Minibinder design against a YlxP-like protein from Nitrospirota

Target: MSERGAMLGLCTVELFLPNGHSLKEKRQILHSLKDRLRKLNVSVAEVGDQDLWQKALLGIACVSNERAHVTSVLDQALNVIRGVPTLEVLQSRIELL

Starting binder: DERRMKVSNEDLAEFMEEILENILKHFDGMTREEMERLAEAFREIMKILLEAAGSIDEEEFEEIVEEYYYYLYRVARRIIRRR

Folding the sequences together gives this model.
Amino acid sequence: MSERGAMLGLCTVELFLPNGHSLKEKRQILHSLKDRLRKLNVSVAEVGDQDLWQKALLGIACVSNERAHVTSVLDQALNVIRGVPTLEVLQSRIELL
Amino acid sequence: DERRMKVSNEDLAEFMEEILENILKHFDGMTREEMERLAEAFREIMKILLEAAGSIDEEEFEEIVEEYYYYLYRVARRIIRRR
């Protein structure tokens, strides 16, 4: 809520993998995606649905001293995700903390 | 519901530690008020993630919050003292 201090943003993303055949395949796709996302200077992890072949829940966090920058980075992260042909975004939320 | 049991404590802890390290790298010399606000944000993050995973048991949530909250505070104090 601080407008001048550290701003923390959290994006939760529910993903669908329509052509998923195994947890190993999902893990490989997500590993590559997480590496790309980390280049945006965000924290990222799979935080739910780890046992499902065709679903994943990602948490993505960004820290900045500007609220607009946090929103911009998390929007960029979503654009990266939407560019992965093996994934579909079912739902996403951005929360500023 | 079998999905709600699948939030991994290890994955959640790693995620929260990475966030904390990133904050500490960028914001040297945080005030006590900023640290208190950060602690509240961490609690809110855990709540959001457990709700999104469809896995909220009030008693289990409080245990997870206390365990990770205490641990993350100890890590933060060590990082601040070393710098």

All structures and binding effects here were computed rather than measured, and the predictions may be mistaken.

1. Tyr70, in the binder's third helix, had no steady target contact and was changed to Glu. With this substitution, recognition of the target was predicted to continue essentially unaltered. Glu70 made no lasting contact either, probably lying too far from the interface to matter. The starting design remained the parent, the best design so far.

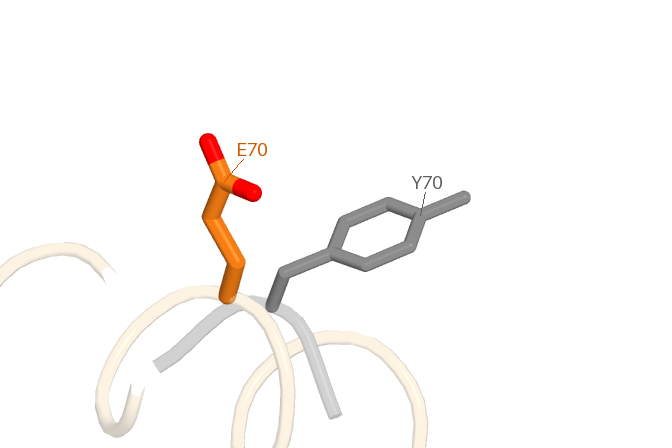
Tyr70 to Glu, with the old side chain gray and the new one orange; target residues, blue in these close-ups, are too distant to appear. Dashes in these pictures mark polar contacts in a single prediction; a bond that most other predictions lack is treated as absent in the text.

2. Phe15, in binder helix 1, was changed to Leu. Its ring had packed against the target's strands at Leu10, Ser43, Val44, Ala45, Gly59, Ile60 and Ala61. Our model suggested that this hindered recognition. Leu15 kept only target Ser43, Val44 and Ala45, although binder Asp11 now met target Glu46. The small target side chains here probably leave a hollow that a broad ring fills better. The parent was kept.

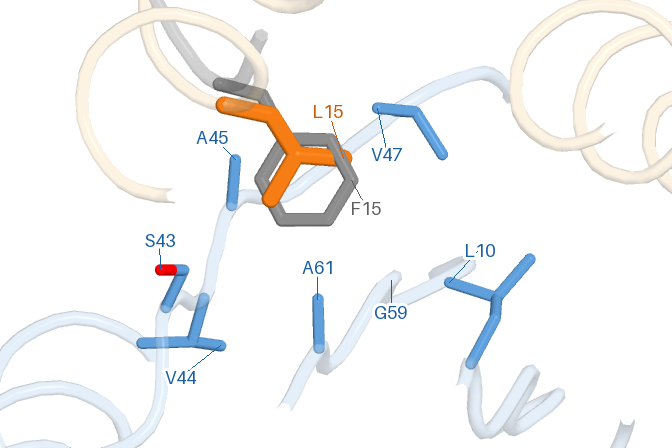
Phe15 to Leu, beside target Leu10, Ser43, Ala45, Gly59 and Ala61.

3. This mutant combined His26 to Ser and Phe27 to Met in helix 1 with Arg37 to Leu in helix 2. His26 had no steady contact, Phe27 lay against target Ala6, Ser64 and Asn65, and Arg37 grazed target Met1, Gly5 and Ala6. Predicted binding came out weaker than the parent's. None of the new residues held a contact. Losing the ring's packing may have mattered, but no substitution was isolated, and none was kept.

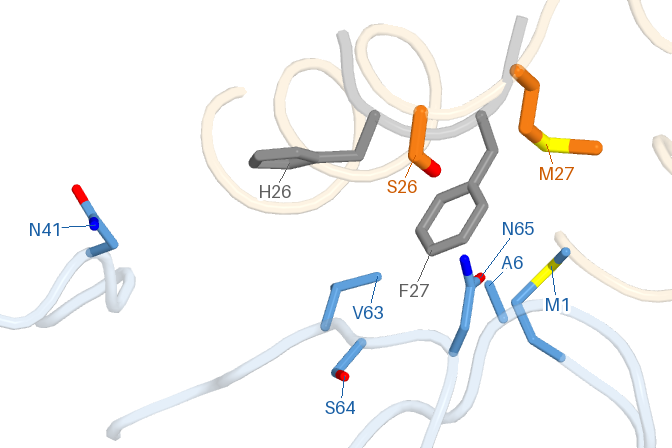
Phe27 to Met and His26 to Ser, near target Ala6, Val63, Ser64 and Asn65.

4. Binder Arg37, with its light contacts near the target's N-terminus, was changed to Val alone. Recognition was expected to deteriorate sharply, and the mutant was dropped. It could not be placed reliably on the target. Such light contacts hardly explain the loss, though the β-branched Val may have unsettled helix 2.

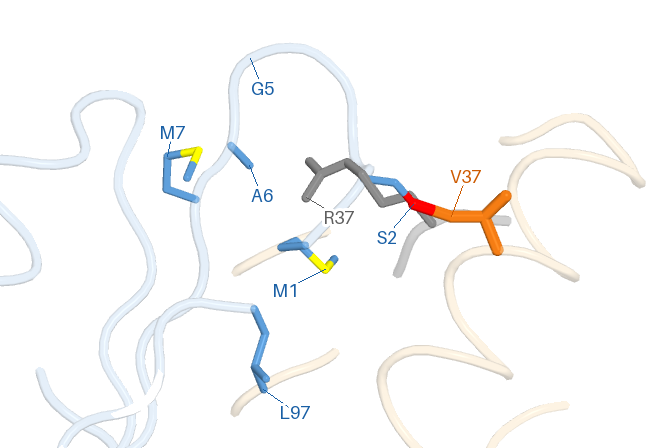
Arg37 to Val, near target Met1, Gly5 and Ala6.

5. The binder took Phe15 to Ile, Asn22 to Leu and Glu34 to Tyr. Phe15 covered the target's strands, Asn22 brushed target Asn41, Ser43 and Val63, and Glu34 brushed target Gly5. Our model suggested that the set greatly hindered recognition. No dependable binding arrangement emerged, and the parent stayed. Removing the ring was a plausible cause, as in mutant 2, but the other substitutions could have contributed.

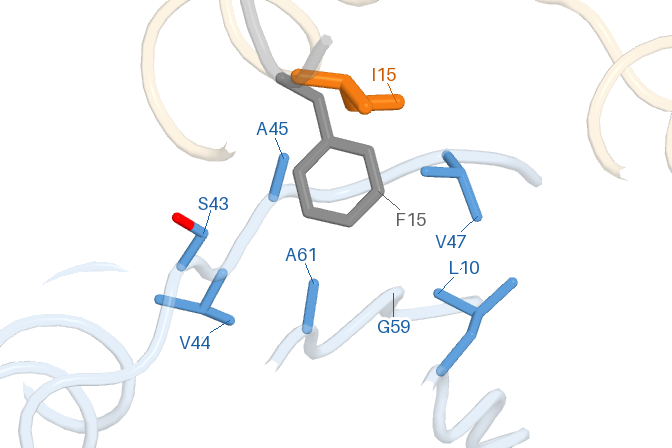
Phe15 to Ile, among target Leu10, Ser43, Ala45, Gly59 and Ala61.

6. Binder helix 2 received Arg37 to Trp, Ala41 to Gly and Ile45 to Leu. Arg37 skimmed the target's N-terminal residues, Ala41 skimmed target Leu8 and Leu97, and Ile45 packed against both leucines and target Leu10. Computed binding came out weaker than the parent's, so the set was discarded. Trp37 settled on target Met1 and Ala6, and binder Asn22 on target Val63, but Gly41 and Leu45 both lost target Leu8. Thinner hydrophobic cover, or glycine's poor helix-forming tendency, may have outweighed the gains.

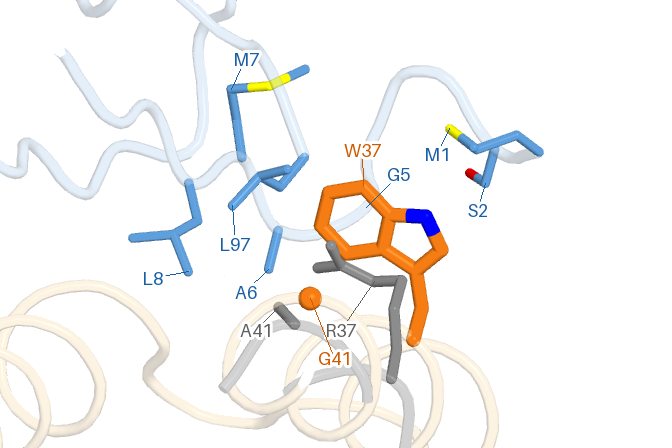
Arg37 to Trp and Ala41 to Gly, near target Met1, Ala6, Leu8 and Leu97.

7. Glu18, in binder helix 1, lightly touched target Arg38, Ser43 and Val44 and was changed to Tyr. Recognition was predicted to deteriorate severely, and the parent was retained. The mutant's position on the target was uncertain. A flexible acid probably suited this partly polar edge, near an arginine, better than a bulky ring.

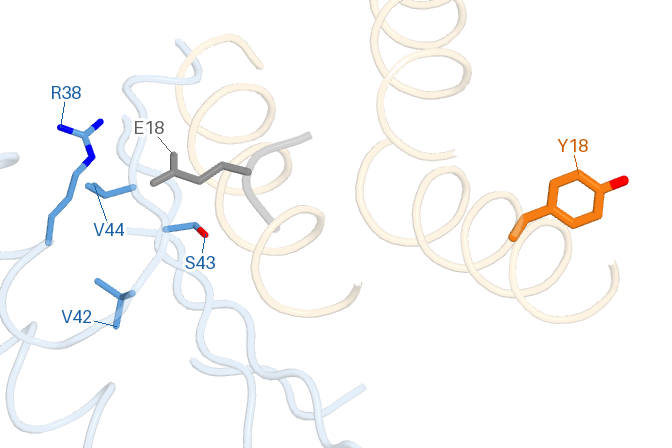
Glu18 to Tyr, overlaid on the parent's pose beside target Arg38, Ser43 and Val44.

8. Ile23, in binder helix 1, rested on target Val63 and was changed to Gln. Our model suggested that this hindered recognition. Gln23 nevertheless hydrogen-bonded to target Ser43 and the Val63 backbone, and packed against Cys62 and Val63. Binder Glu18 also gained a backbone hydrogen bond with target Ser43, and binder Leu38 reached target Leu8. These additions perhaps failed to repay the cost of burying a polar amide. Ile23 was kept.

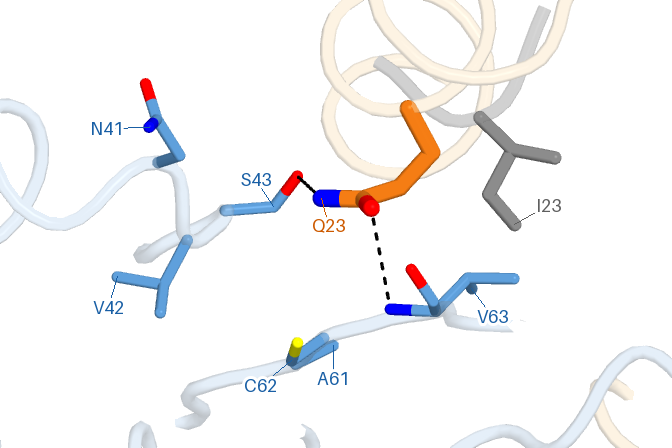
Ile23 to Gln, with the parent overlaid on the mutant's pose near target Ser43, Cys62 and Val63.

9. Ile19, in binder helix 1, packed against target Ala61 and was changed to Tyr. Predicted binding came out far weaker than the parent's. No convincing complex formed, possibly because the larger ring could not fit between the helix and the target's sheet. The substitution was dropped.

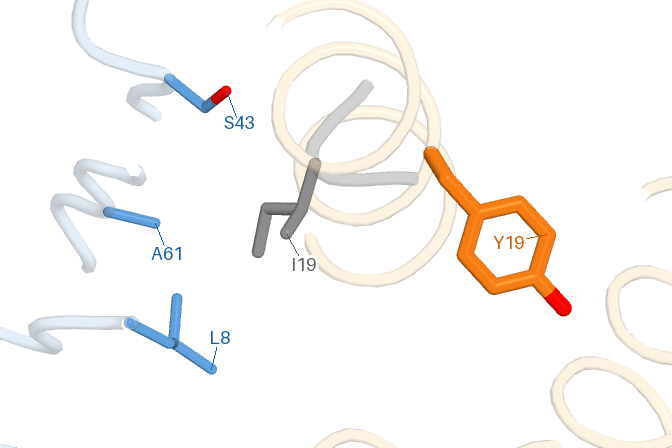
Ile19 to Tyr, near target Leu8, Ser43 and Ala61.

10. Phe42, in binder helix 2, leaned on target Leu8 and was changed to Tyr. Recognition was expected to improve greatly, and this mutant became the parent. Tyr42 only grazed Leu8, while binder Asn22 gained packing on target Val63 and binder Leu49 lost target Leu10. These contacts did not explain the gain; the added hydroxyl may have altered how the binder's helices sat together.

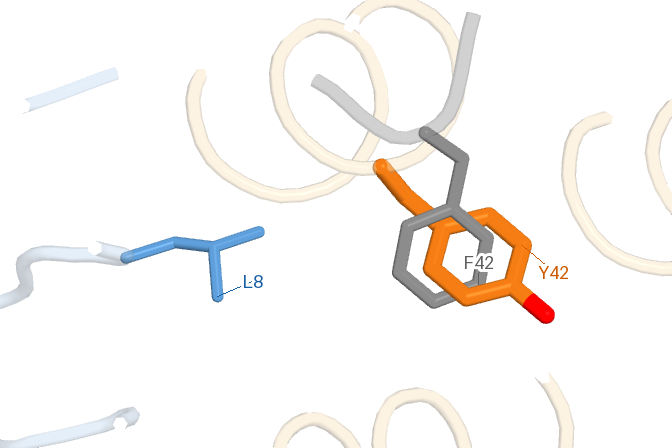
Phe42 to Tyr, beside target Leu8.

11. The new parent took Glu18 to Leu, Glu34 to Arg and Ala52 to Arg. Glu18 brushed target Arg38, Ser43 and Val44, Glu34 packed against target Ala6, and Ala52 just reached target Leu57. Our model suggested that the combination strongly hindered recognition, and it was set aside. No reliable pose was found. Losing the acid at position 18 echoed mutant 7, but either arginine could also have been responsible.

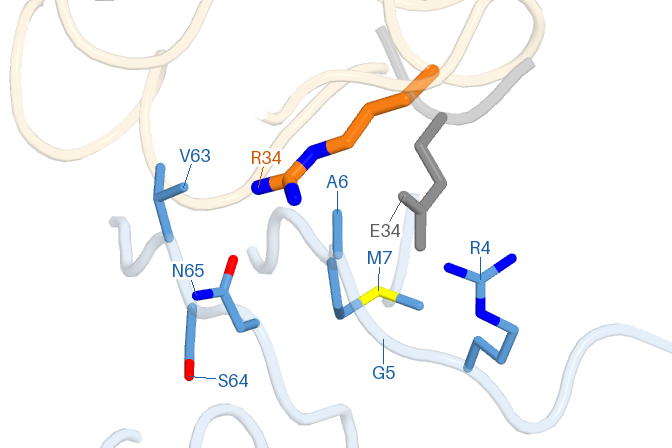
Glu34 to Arg, overlaid on the parent's pose near target Arg4, Gly5, Ala6 and Asn65.

12. Asp11, in binder helix 1, made glancing contact with target Ala45 and Glu46 and was changed to Ser. Modelled binding came out far weaker than the parent's, so Asp11 stayed. Ser11 hydrogen-bonded to target Gln50, and binder Glu18 and Phe27 gained packing on target Ser43 and Ala6, respectively. However, binder Leu12 lost target Val47, and binder Asn22 and His26 lost target Val63. Removing a negative charge near target Lys34 may have let helix 1 shift.

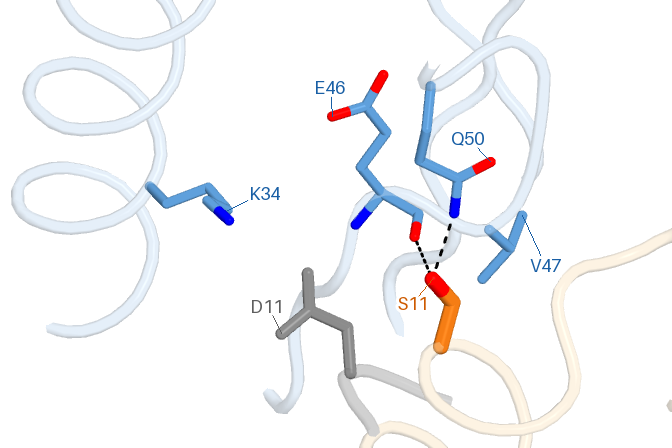
Asp11 to Ser, near target Lys34, Glu46, Val47 and Gln50.

13. This mutant carried Arg3 to Glu and Asp11 to Glu in helix 1, and Ala53 to Ser in the loop after helix 2. Arg3 had no steady contact, Asp11 grazed target Ala45 and Glu46, and Ala53 grazed target Val47 and Gly48. Recognition was predicted to improve, and the mutant became the parent. Glu3 stayed clear of the target. Glu11 formed a salt bridge with target Lys34, packed against Ala45 and hydrogen-bonded to the Glu46 backbone, despite that residue's like charge. Ser53 hydrogen-bonded to the target's Val47 backbone. Binder Glu18 replaced Asn22 in hydrogen bonding to target Ser43, and binder Phe15 lost target Val47. The longer acid and the new hydroxyl probably helped, though neither was tested alone.

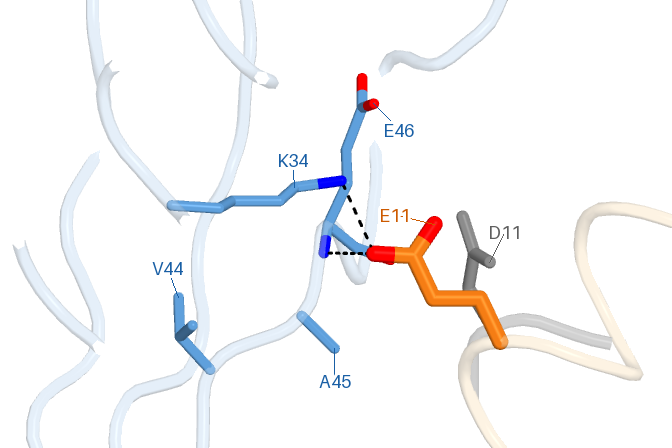
Asp11 to Glu, beside target Lys34, Ala45 and Glu46.

14. The binder received Met46 to Gly and Ala52 to Tyr in helix 2, and Gly54 to Pro in the following loop. Only Ala52 had touched the target, lightly, at Leu57. Our model suggested that these substitutions hindered recognition. Tyr52 hydrogen-bonded to target Thr12 and packed against it and Leu57, while Gly46 and Pro54 held no contacts. Binder Glu18 lost its hydrogen bond to target Ser43, binder Ile23 left target Val63, and binder Ile48 left target Glu95. A glycine in the helix or a stiffer loop may have distorted the binder. The parent was kept.

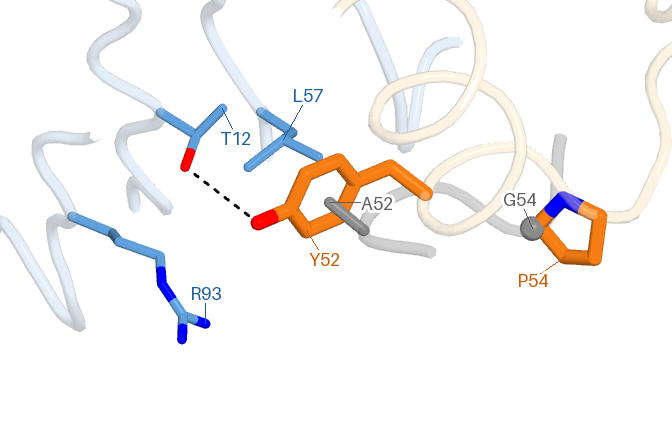
Ala52 to Tyr and Gly54 to Pro, near target Thr12, Leu57 and Arg93.

15. Leu12 to Tyr in helix 1 was combined with Ala41 to Glu and Leu49 to Phe in helix 2. Both binder leucines packed against target Val47, and Ala41 against target Leu8 and Leu97. Predicted binding came out far weaker than the parent's, and none was carried forward. The mutant had no credible placement. Crowding around Val47, a charge against the target's leucines, or both could have been the cause.

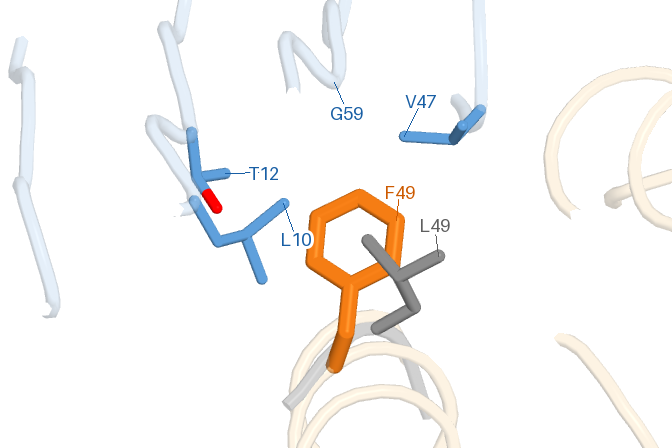
Leu49 to Phe, near target Leu10, Thr12, Val47 and Gly59.

16. His26, in binder helix 1, now packed against target Val63 and Ser64 and was changed to Val. Recognition was expected to continue much as before. Val26 only brushed target Val63 and Asn65, suggesting that close packing at this edge mattered little. The parent was unchanged.

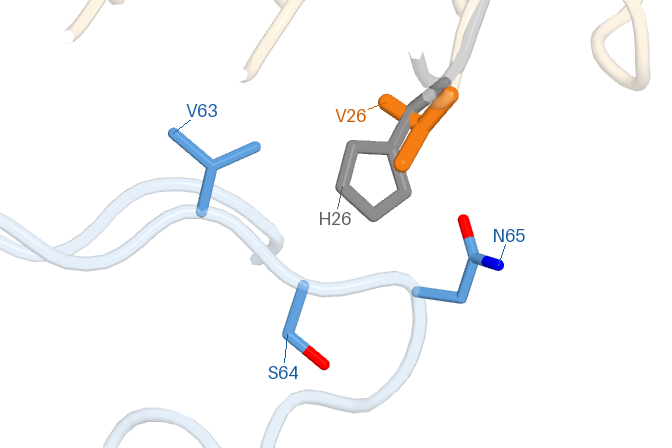
His26 to Val, beside target Val63, Ser64 and Asn65.

The best design was mutant 13, carrying Arg3 to Glu, Asp11 to Glu, Phe42 to Tyr and Ala53 to Ser. It had a confidently modelled interface and was predicted to bind far better than the starting design.

Final binder: DEERMKVSNEELAEFMEEILENILKHFDGMTREEMERLAEAYREIMKILLEASGSIDEEEFEEIVEEYYYYLYRVARRIIRRR

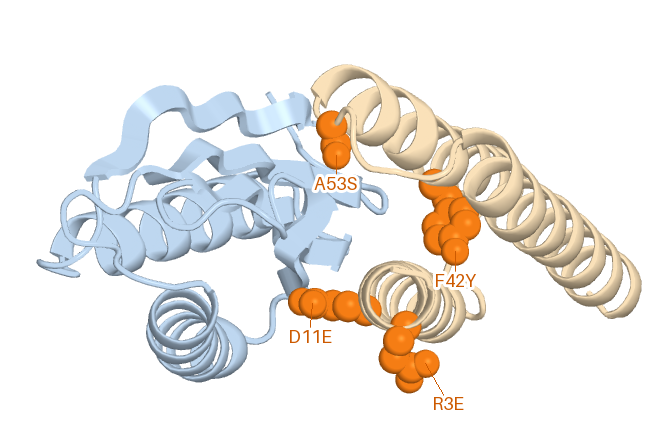
The final complex, with the target pale blue, the binder pale orange and side chains that differ from the start as orange spheres.

The predictions favored two binder helices laying hydrophobic side chains across the target's sheet. In helix 1, that meant Phe15 over target Ala45, Gly59 and Ala61, Ile19 against target Leu8 and Ala61, and Ile23 on target Val63. In helix 2, Leu38, Ala41, Ile45 and Ile48 covered target Leu8, Leu10 and Leu97, while binder Leu12 and Leu49 met target Val47. Tyr was strongly preferred to Phe at binder position 42, for unclear reasons.

Around this core, the predictions favored acids at binder positions 11 and 18, facing target Lys34 and Ser43, and possibly a small hydrogen-bond donor at 53. Binder positions 26 and 70 each tolerated a substitution. The changes to avoid were Leu at 15, Tyr at 18 or 19, Gln at 23, Ser at 11 and Val at 37. Glycine in helix 2 and crowding near target Val47 were also suspect, though seen only in combinations.